The target is a DUF4402 domain-containing protein from Shewanella, possibly just one domain of it. Its binding site runs along an exposed strand near the C-terminus, flanked by hydrophobic side chains from neighbouring strands and loops. An 86-residue minibinder lays its second strand along this edge, pairing backbone to backbone. All structures and substitution effects described here are computed predictions, not measurements.

Target sequence: MLTTFILASVIGQTSFNLVVPLQIAETQSINLGDIANLASARCRVVLNLRSGDACVESEWGPGVIHISGAADESVMIHLSPVYAGDISFIPLLSNGTQSDKYLVQDGGLDISIGGELILQKPLTLTQYQISYMVEVNYQ

Starting binder: GVRRYERELDGAPRVVELDPDGRRARHFHPVNISTPDGGGLRVSTEPLDPSDPNSSLYRVVIEADDDVSEEEVEAAFEEIRELLAQ

Co-folded model of the target and the binder:
């Protein structure tokens, strides 16, 4: 317990030096809504827009990532696609791209994350969970 | 009826890669995919410990209708295991 507290404290305290460590936290998961289970199904969510031949009417919404770092520093955010069997997911920023540059604000940076889901063939299960990757670098 | 199966499966951790000098961060985030018109299998997957991104353990529950075979349930767990390892 003491060791864990010390380790967490060091991570939280290193901003005292020349570099404030970048940290990423997911504050809201991406919810693509219900997807029609068809071959070549596509559904895309970017900001408050949802489109595609497989987007079934349902509750949906983009995710939100919070980035902590040094205020007024420039960062590059890069999103990596996931390819898992018959599932492809391309995560997208609010402008529809997979990477872009941002300025870290005082108190951090909230980024809306959406994406495009593509099914090559109908899936056998009613729910899946896959993971995509977010990378943030100081520029 | 409905038969319920619950397993703990190993997968890729949702690990935040902490660069020693703090200039880069990498984190895996889940995305849920729902296809409600699927067969007689209903699946839920969640991290066993949501507060520990370094954990590689997931709780997976499958509910199978009576007409779903044990082989189909096993194939479903194997498909999930492959997805979690990505």
């Amino acid at each position: 317990m003491l060791t864990t507290f010390i380790l967490a404290s060091v991570i939280g305290q290193t901003s005292f030096n020349l570099v404030v460590p970048l940290q990423i936290a997911e504050t809201q998961s991406i919810n693509l809504g219900d997807i029609a289970n068809l071959a070549s199904a596509r559904c895309r969510v970017v900001l408050n827009l949802r489109s595609g031949d497989a987007c079934v009417e349902s509750e949906w919404g983009p995710g939100v990532i919070h980035i902590s770092g040094a205020a007024d520093e420039s960062v590059m955010i890069h999103l990596s696609p996931v390819y898992a069997g018959d599932i492809s997911f391309i995560p997208l920023l609010s402008n529809g791209t997979q990477s872009d540059k941002y300025l870290v604000q005082d108190g951090g940076l909230d980024i809306s994350i959406g994406g495009e889901l593509i099914l090559q063939k109908p899936l056998t299960l009613t729910q899946y969970q896959i993971s995509y990757m977010v990378e943030v670098n100081y520029q | 009826g409905v038969r319920r199966y619950e397993r703990e499966l190993d997968g890729a951790p949702r690990v935040v890669e902490l660069d020693p000098d703090g200039r880069r961060a990498r984190h895996f985030h889940p995305v849920n995919i729902s296809t409600p018109d699927g067969g007689g299998l209903r699946v839920s997957t969640e991290p066993l410990d949501p507060s520990d991104p370094n954990s590689s353990l997931y709780r997976v529950v499958i509910e199978a209708d009576d007409d779903v075979s044990e082989e189909e349930v096993e194939a479903a767990f194997e498909e999930i295991r492959e997805l979690l390892a990505q």

Each variant changes the binder and is compared with the baseline, the best design up to that point.

## Positions 29, 33 and 83

What happens with His29→Ala, Ile33→Leu and Leu83→Arg together? Predicted affinity stays about the same, so the baseline stands. On the pairing strand, Ala29 loses target Ile65 and Val134 but keeps Glu26 and Tyr132, while Leu33 trades target Ile87 and Ile130 for Leu32 and Ile35. In the binder's helix, Arg83 adds a hydrogen bond to the backbone of target Ala84. Gains and losses may cancel.

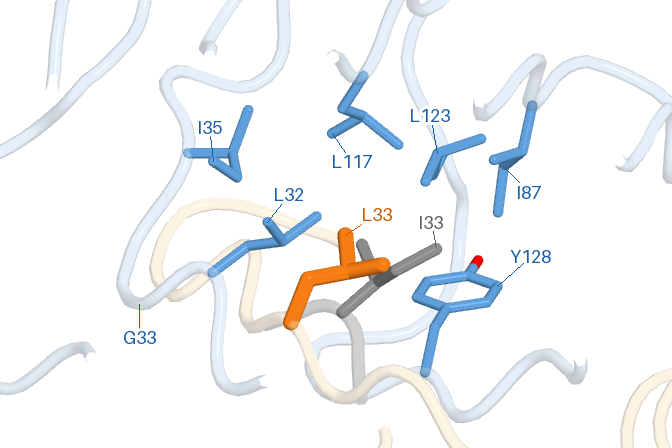
Ile33→Leu, with the old side chain in gray, the new one in orange, and target residues including Leu32, Ile35 and Tyr128 in blue. Throughout, dashed lines are the polar contacts of just the one model drawn; a bond that most other predictions lack is treated as absent in the text.

## Positions 26, 28 and 84

How about Arg26→Leu, Phe28→Ile and Leu84→Gly? Predicted binding holds steady, and the set is not adopted. Leu26 gives up the salt bridge to target Glu135 but still rests against it, and Ile28 keeps target Met133 while losing Ser131. Helix position 84 has little target contact to lose. The salt bridge appears dispensable in this combination.

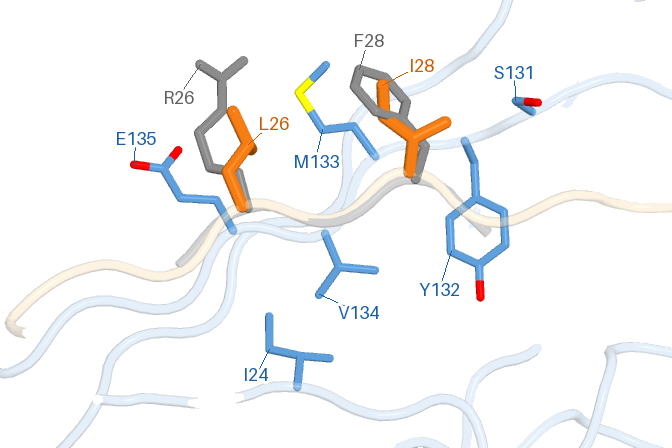
Arg26→Leu and Phe28→Ile beside target Ser131, Met133 and Glu135.

## An amide at 29

What does His29→Asn do alone? It leaves predicted affinity essentially unchanged, and histidine stays. Asparagine no longer reaches target Ile65 or Val134, but it keeps Glu26 and adds a hydrogen bond to Tyr132, which may compensate.

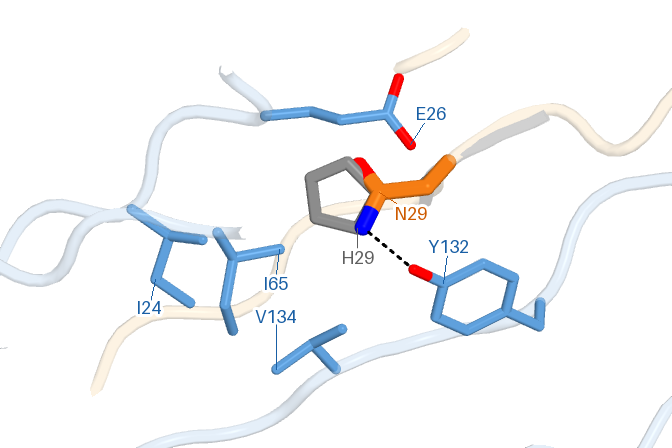
His29→Asn among target Glu26, Ile65, Tyr132 and Val134.

## Leucine at 31

Does Val31→Leu make a difference? Predicted binding is much the same, so valine remains. From the pairing strand, both side chains meet target Ile30, Leu32 and Phe89, and leucine also touches Ile130. This hydrophobic patch seems to accept an extra carbon without rewarding it.

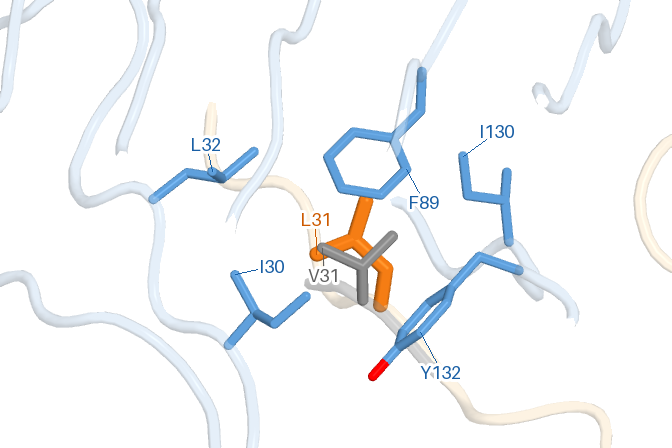
Val31→Leu with target Ile30, Leu32, Phe89 and Ile130.

## Positions 28, 30 and 39

What follows from Phe28→Trp, Pro30→Val and Gly39→Asn? Predicted affinity decreases, and the variant is dropped. Trp28 adds contact with target Tyr132, Val30 sits against target Gln129 as proline does, and loop residue Asn39 hydrogen-bonds to the backbone of target Thr124. These contacts do not explain the decline, and no substitution can be singled out.

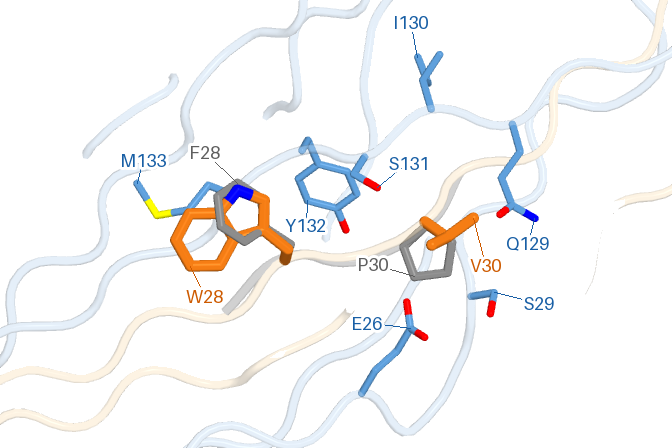
Pro30→Val and Phe28→Trp along target Gln129, Ser131, Tyr132 and Met133.

## A charge at 28

And Phe28→Arg by itself? It is predicted to boost binding and joins the baseline. Arginine keeps target Ser131 but loses Met133, while binder His27 gains a hydrogen bond to the backbone of target Ile24. Some packing elsewhere disappears, so the contacts explain this only partly. Side chains alternate faces along a strand, and position 28 points away from the patch that holds binder Val31, perhaps into surroundings better suited to a polar tip than a ring.

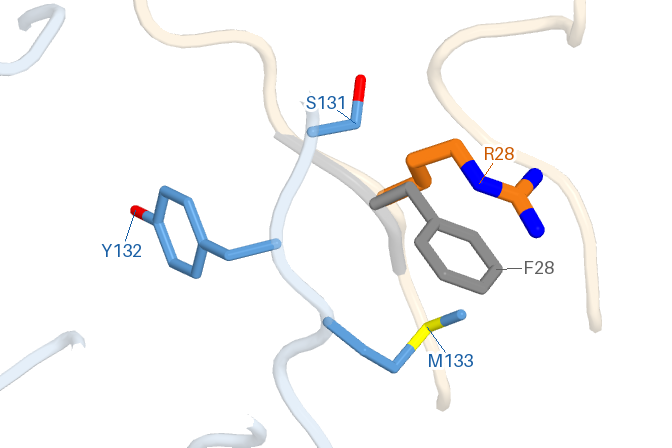
Phe28→Arg beside target Ser131, Tyr132 and Met133.

## Valine at 27

How does the neighbouring His27→Val fare? This substitution is predicted to diminish binding and is not kept. Valine preserves the packing against target Ile24 and the backbone pairing with Val134, but its hydrocarbon side chain cannot hydrogen-bond to Ile24's backbone. Losing histidine's polarity or reach is a plausible cause.

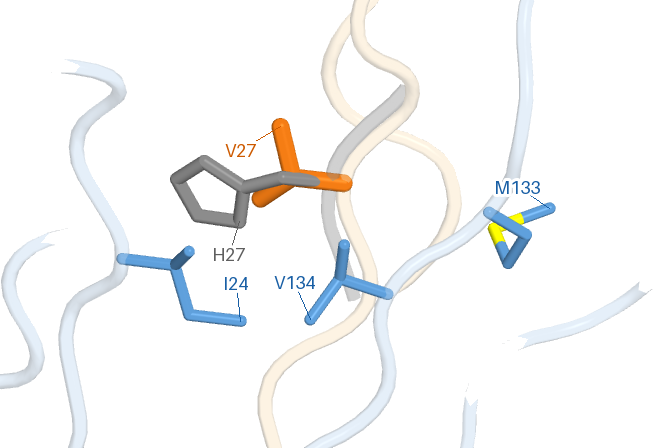
His27→Val near target Ile24, Met133 and Val134.

## Positions 22 and 86

What about Gly22→Trp with Gln86→Met? Predicted affinity decreases, leaving the baseline in place. In the loop before the pairing strand, Trp22 keeps the backbone bond to target Leu22 and spreads over Val19, Pro21 and Tyr138. At the binder's C-terminus, Met86 settles against target Ala84. The extra contact does not pay, possibly because the loop needs glycine's flexibility, though the two substitutions are not separated.

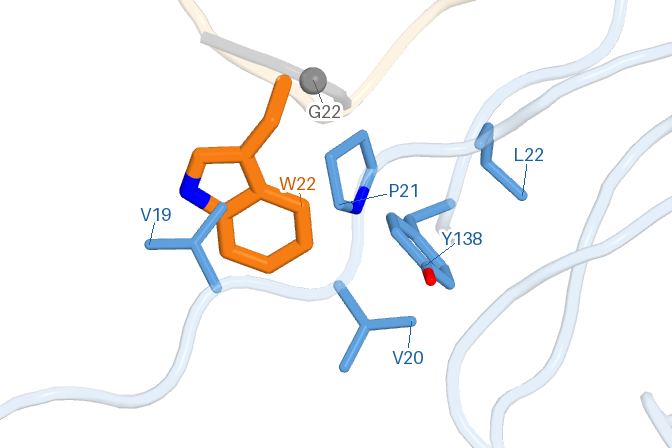
Gly22→Trp with target Val19, Pro21, Leu22 and Tyr138.

## Alanines in two loops

What do Val16→Ala and Gly38→Ala bring? Predicted affinity increases, and both are carried forward. Position 16 has no consistent target contact either way. Where Gly38 only grazes the target, alanine rests against its Thr124, Leu125 and Thr126. Binder Thr45 also gains a backbone hydrogen bond to target Gln127, although His27 loses its bond to target Ile24. The new methyl at 38 is a tempting explanation, but the credit belongs to the pair.

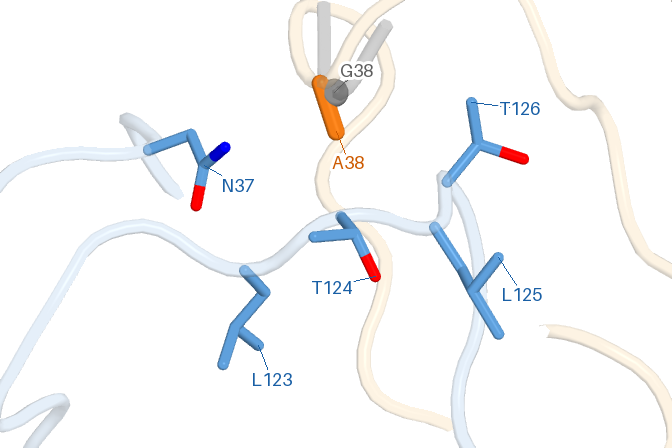
Gly38→Ala beside target Thr124, Leu125 and Thr126.

## Charges at 21, 36 and 41

What is the effect of Asp21→Lys, Pro36→Arg and Leu41→Glu? Predicted affinity decreases sharply, and none is retained. Loop position 21 stays at the fringe, near target Val19. Arg36, also in a loop, gains a salt bridge to target Asp34, and Glu41 keeps leucine's contacts from the third strand. However, Glu41 puts a charge against hydrophobic target Leu125, and removing proline may loosen the loop. Either could outweigh the salt bridge.

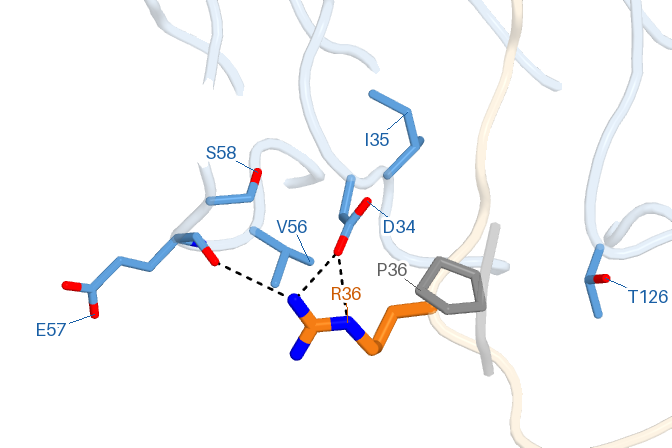
Pro36→Arg near target Asp34, Ile35 and Val56.

## Positions 28, 31 and 35

How do Arg28→Val, Val31→Phe and Thr35→Trp perform together? They are predicted to diminish binding greatly and are discarded. Val28 hardly reaches target Ser131 and Met133, while Phe31 adds target Leu32 and Ile130. Just past the pairing strand, Trp35 touches a wider patch, including target Ile87, Leu119 and Leu123, but loses threonine's hydrogen bond to the Leu125 backbone. The large rings may crowd the interface.

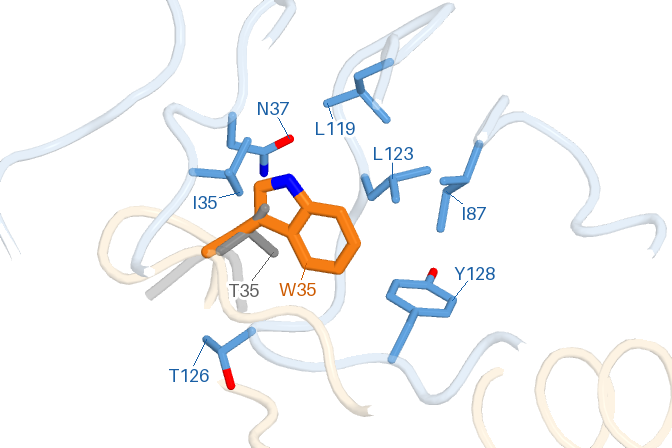
Thr35→Trp among target Ile35, Ile87, Leu119, Leu123 and Tyr128.

## Alanine at 29

What does His29→Ala do without its earlier partners? Predicted affinity decreases, so histidine remains. Alanine holds on to target Tyr132 but loses Glu26 and Val134. Both earlier variants at this position keep the Glu26 contact and have no net cost, which hints that it matters.

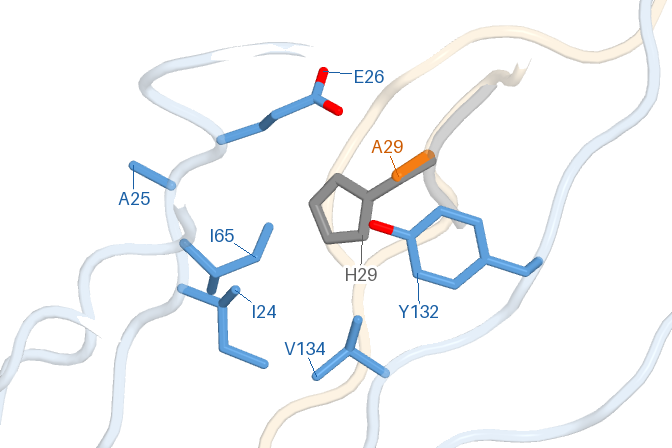
His29→Ala with target Glu26, Tyr132 and Val134.

## An amide at 35

How much does Thr35→Asn matter? It brings a large decrease in predicted affinity and is rejected. Asparagine still touches target Asn37 and pairs with Thr126, but loses the packing against target Ile35 and the hydrogen bond to Leu125's backbone. An amide is probably a poor match for this largely hydrophobic corner.

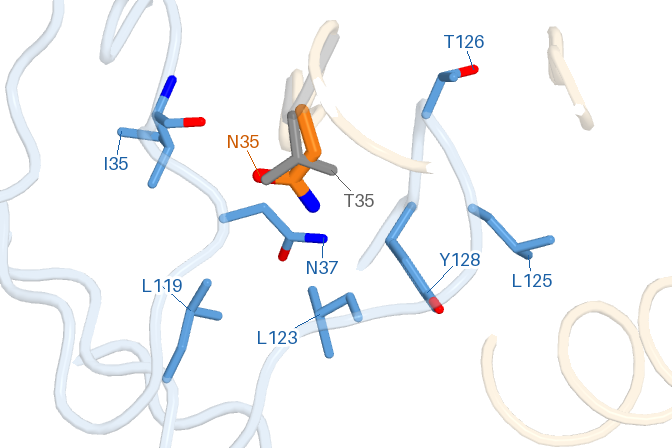
Thr35→Asn near target Ile35, Asn37, Leu125 and Thr126.

## Positions 28, 76 and 84

What comes of Arg28→Lys, Ala76→Leu and Leu84→Met? The set is predicted to diminish binding substantially, and the baseline stands. Lys28 keeps target Ser131 and Met133. In the helix, Leu76 still meets target Leu125, and Met84 makes no lasting contact. Binder Val43 and Thr45 lose backbone hydrogen bonds to target Thr126 and Gln127, so added bulk at 76 might displace the third strand, though it is not tested alone.

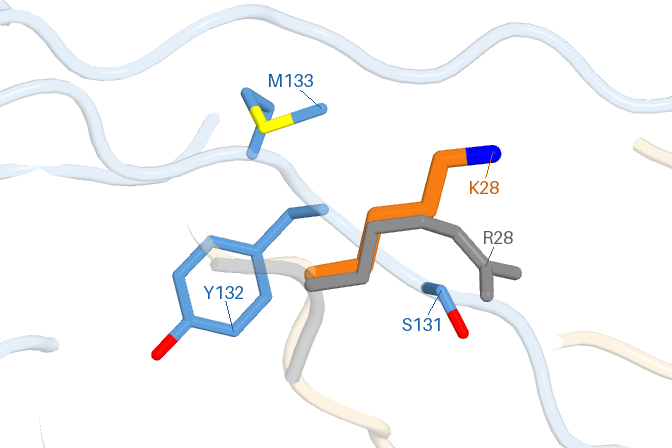
Arg28→Lys beside target Ser131, Tyr132 and Met133.

## Positions 25, 26 and 83

And Ala25→Thr, Arg26→His and Leu83→Ala? Predicted affinity decreases steeply, so all are dropped. Thr25 brings a hydroxyl to alanine's spot against hydrophobic target Leu22 and Ile24. His26 replaces the salt bridge to target Glu135 with a hydrogen bond, and Ala83 no longer reaches target Tyr128. Each could contribute.

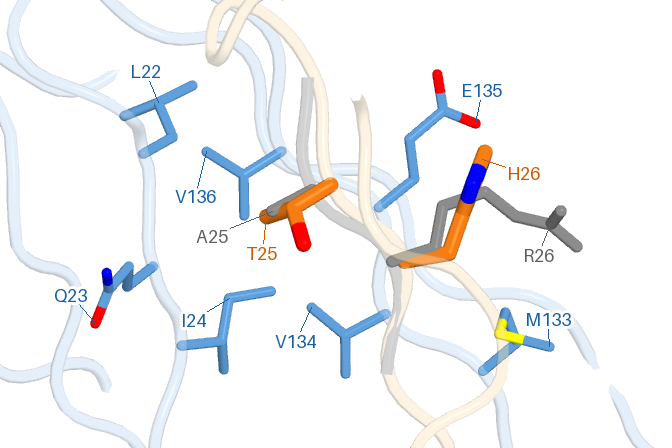
Ala25→Thr and Arg26→His with target Leu22, Ile24 and Glu135.

## A ring at 39

What does Gly39→Tyr do? On its own it is predicted to diminish binding severely, and glycine stays. Tyrosine only skims target Thr124 and Thr126. Binder Val43 and Thr45 lose their backbone bonds to target Thr126 and Gln127, with Thr45 switching to target Gln129. Glycine may permit a loop shape that seats the third strand.

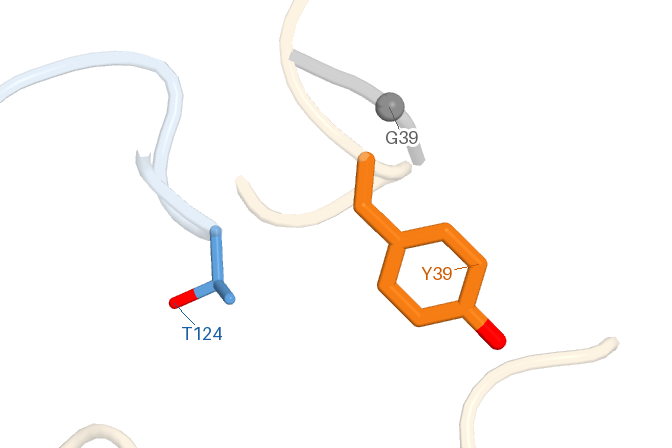
Gly39→Tyr near target Thr124.

## Positions 18, 35 and 44

How do Leu18→Thr, Thr35→Met and Ser44→Glu fare? Predicted affinity increases, making this the new baseline. In a loop, Thr18 hydrogen-bonds to the backbone of target Leu22, a residue leucine only brushes. Met35 gives up the bond to target Leu125 but keeps Ile35 and Asn37 and reaches Leu123 and Tyr128. On the third strand, Glu44 remains marginal, near target Gln127. A flexible nonpolar chain at 35 may fit better than an amide or a rigid ring, but its share of the gain is unknown.

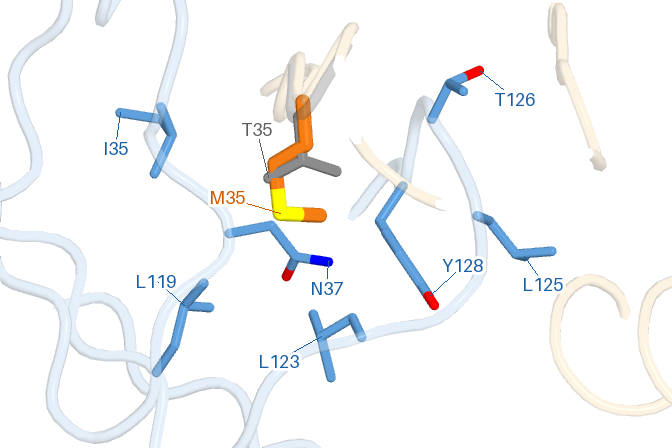
Thr35→Met among target Ile35, Asn37, Leu123 and Tyr128.

## An amide at 34

Does Ser34→Asn shift anything? Predicted affinity is about level, and serine stays. At the end of the pairing strand, asparagine keeps the backbone bond to target Ile35 and exchanges a hydrogen bond to Asp34 for one to Gln127, apparently an even trade.

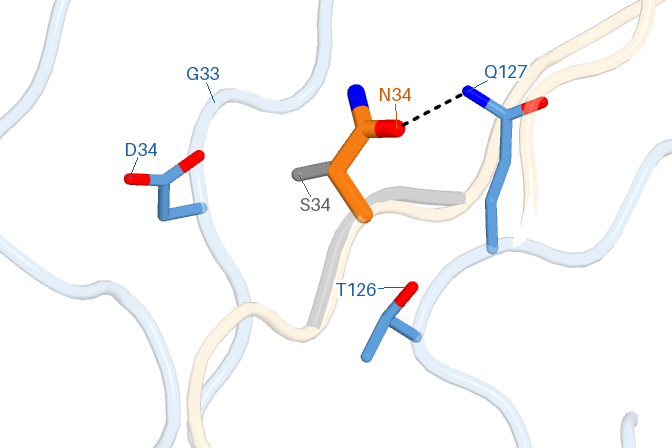
Ser34→Asn with target Asp34 and Gln127.

## What the predictions favor

The best design carries Val16→Ala, Leu18→Thr, Phe28→Arg, Thr35→Met, Gly38→Ala and Ser44→Glu. Its interface is confidently modelled, and its predicted binding is far better than the starting binder's.

Final binder: GVRRYERELDGAPRVAETDPDGRRARHRHPVNISMPDAGGLRVETEPLDPSDPNSSLYRVVIEADDDVSEEEVEAAFEEIRELLAQ

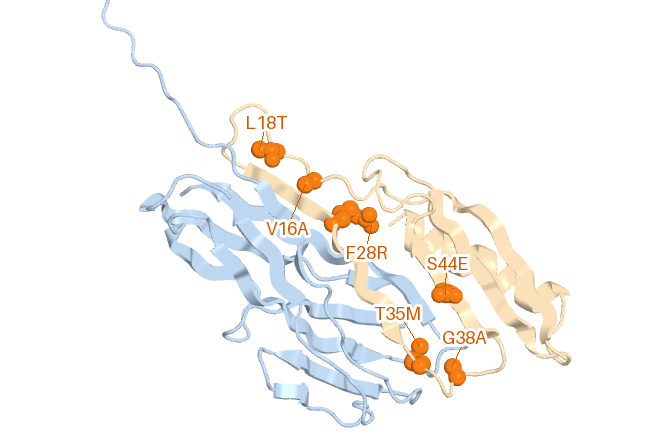
The final complex, with the target in pale blue, the binder in pale orange and side chains that differ from the start as orange spheres.

The predictions favor a binder whose residues 23 to 35 pair with the target backbone from Tyr138 to Thr126. Nonpolar binder residues Ala25, Val31 and Ile33 meet the hydrophobic surface alongside, while Leu41, Val43, Ile80 and Leu83 cover target Leu125 and Tyr128. Single substitutions in the binder favor histidine over valine at 27, arginine over phenylalanine at 28, and glycine over tyrosine at 39. Histidine or asparagine serves at 29, valine or leucine at 31, and serine or asparagine at 34. Threonine at 18, methionine at 35 and alanine at 38 are favored as parts of combinations.

The clearest things to avoid are alanine at 29, asparagine at 35 and a bulky ring at 39. With less certainty, the predictions also disfavor large aromatics at 22, 31 and 35, and added charge or bulk against target Leu125. Extra contacts alone are a poor guide here, since several variants touch more of the target yet are predicted to bind less well.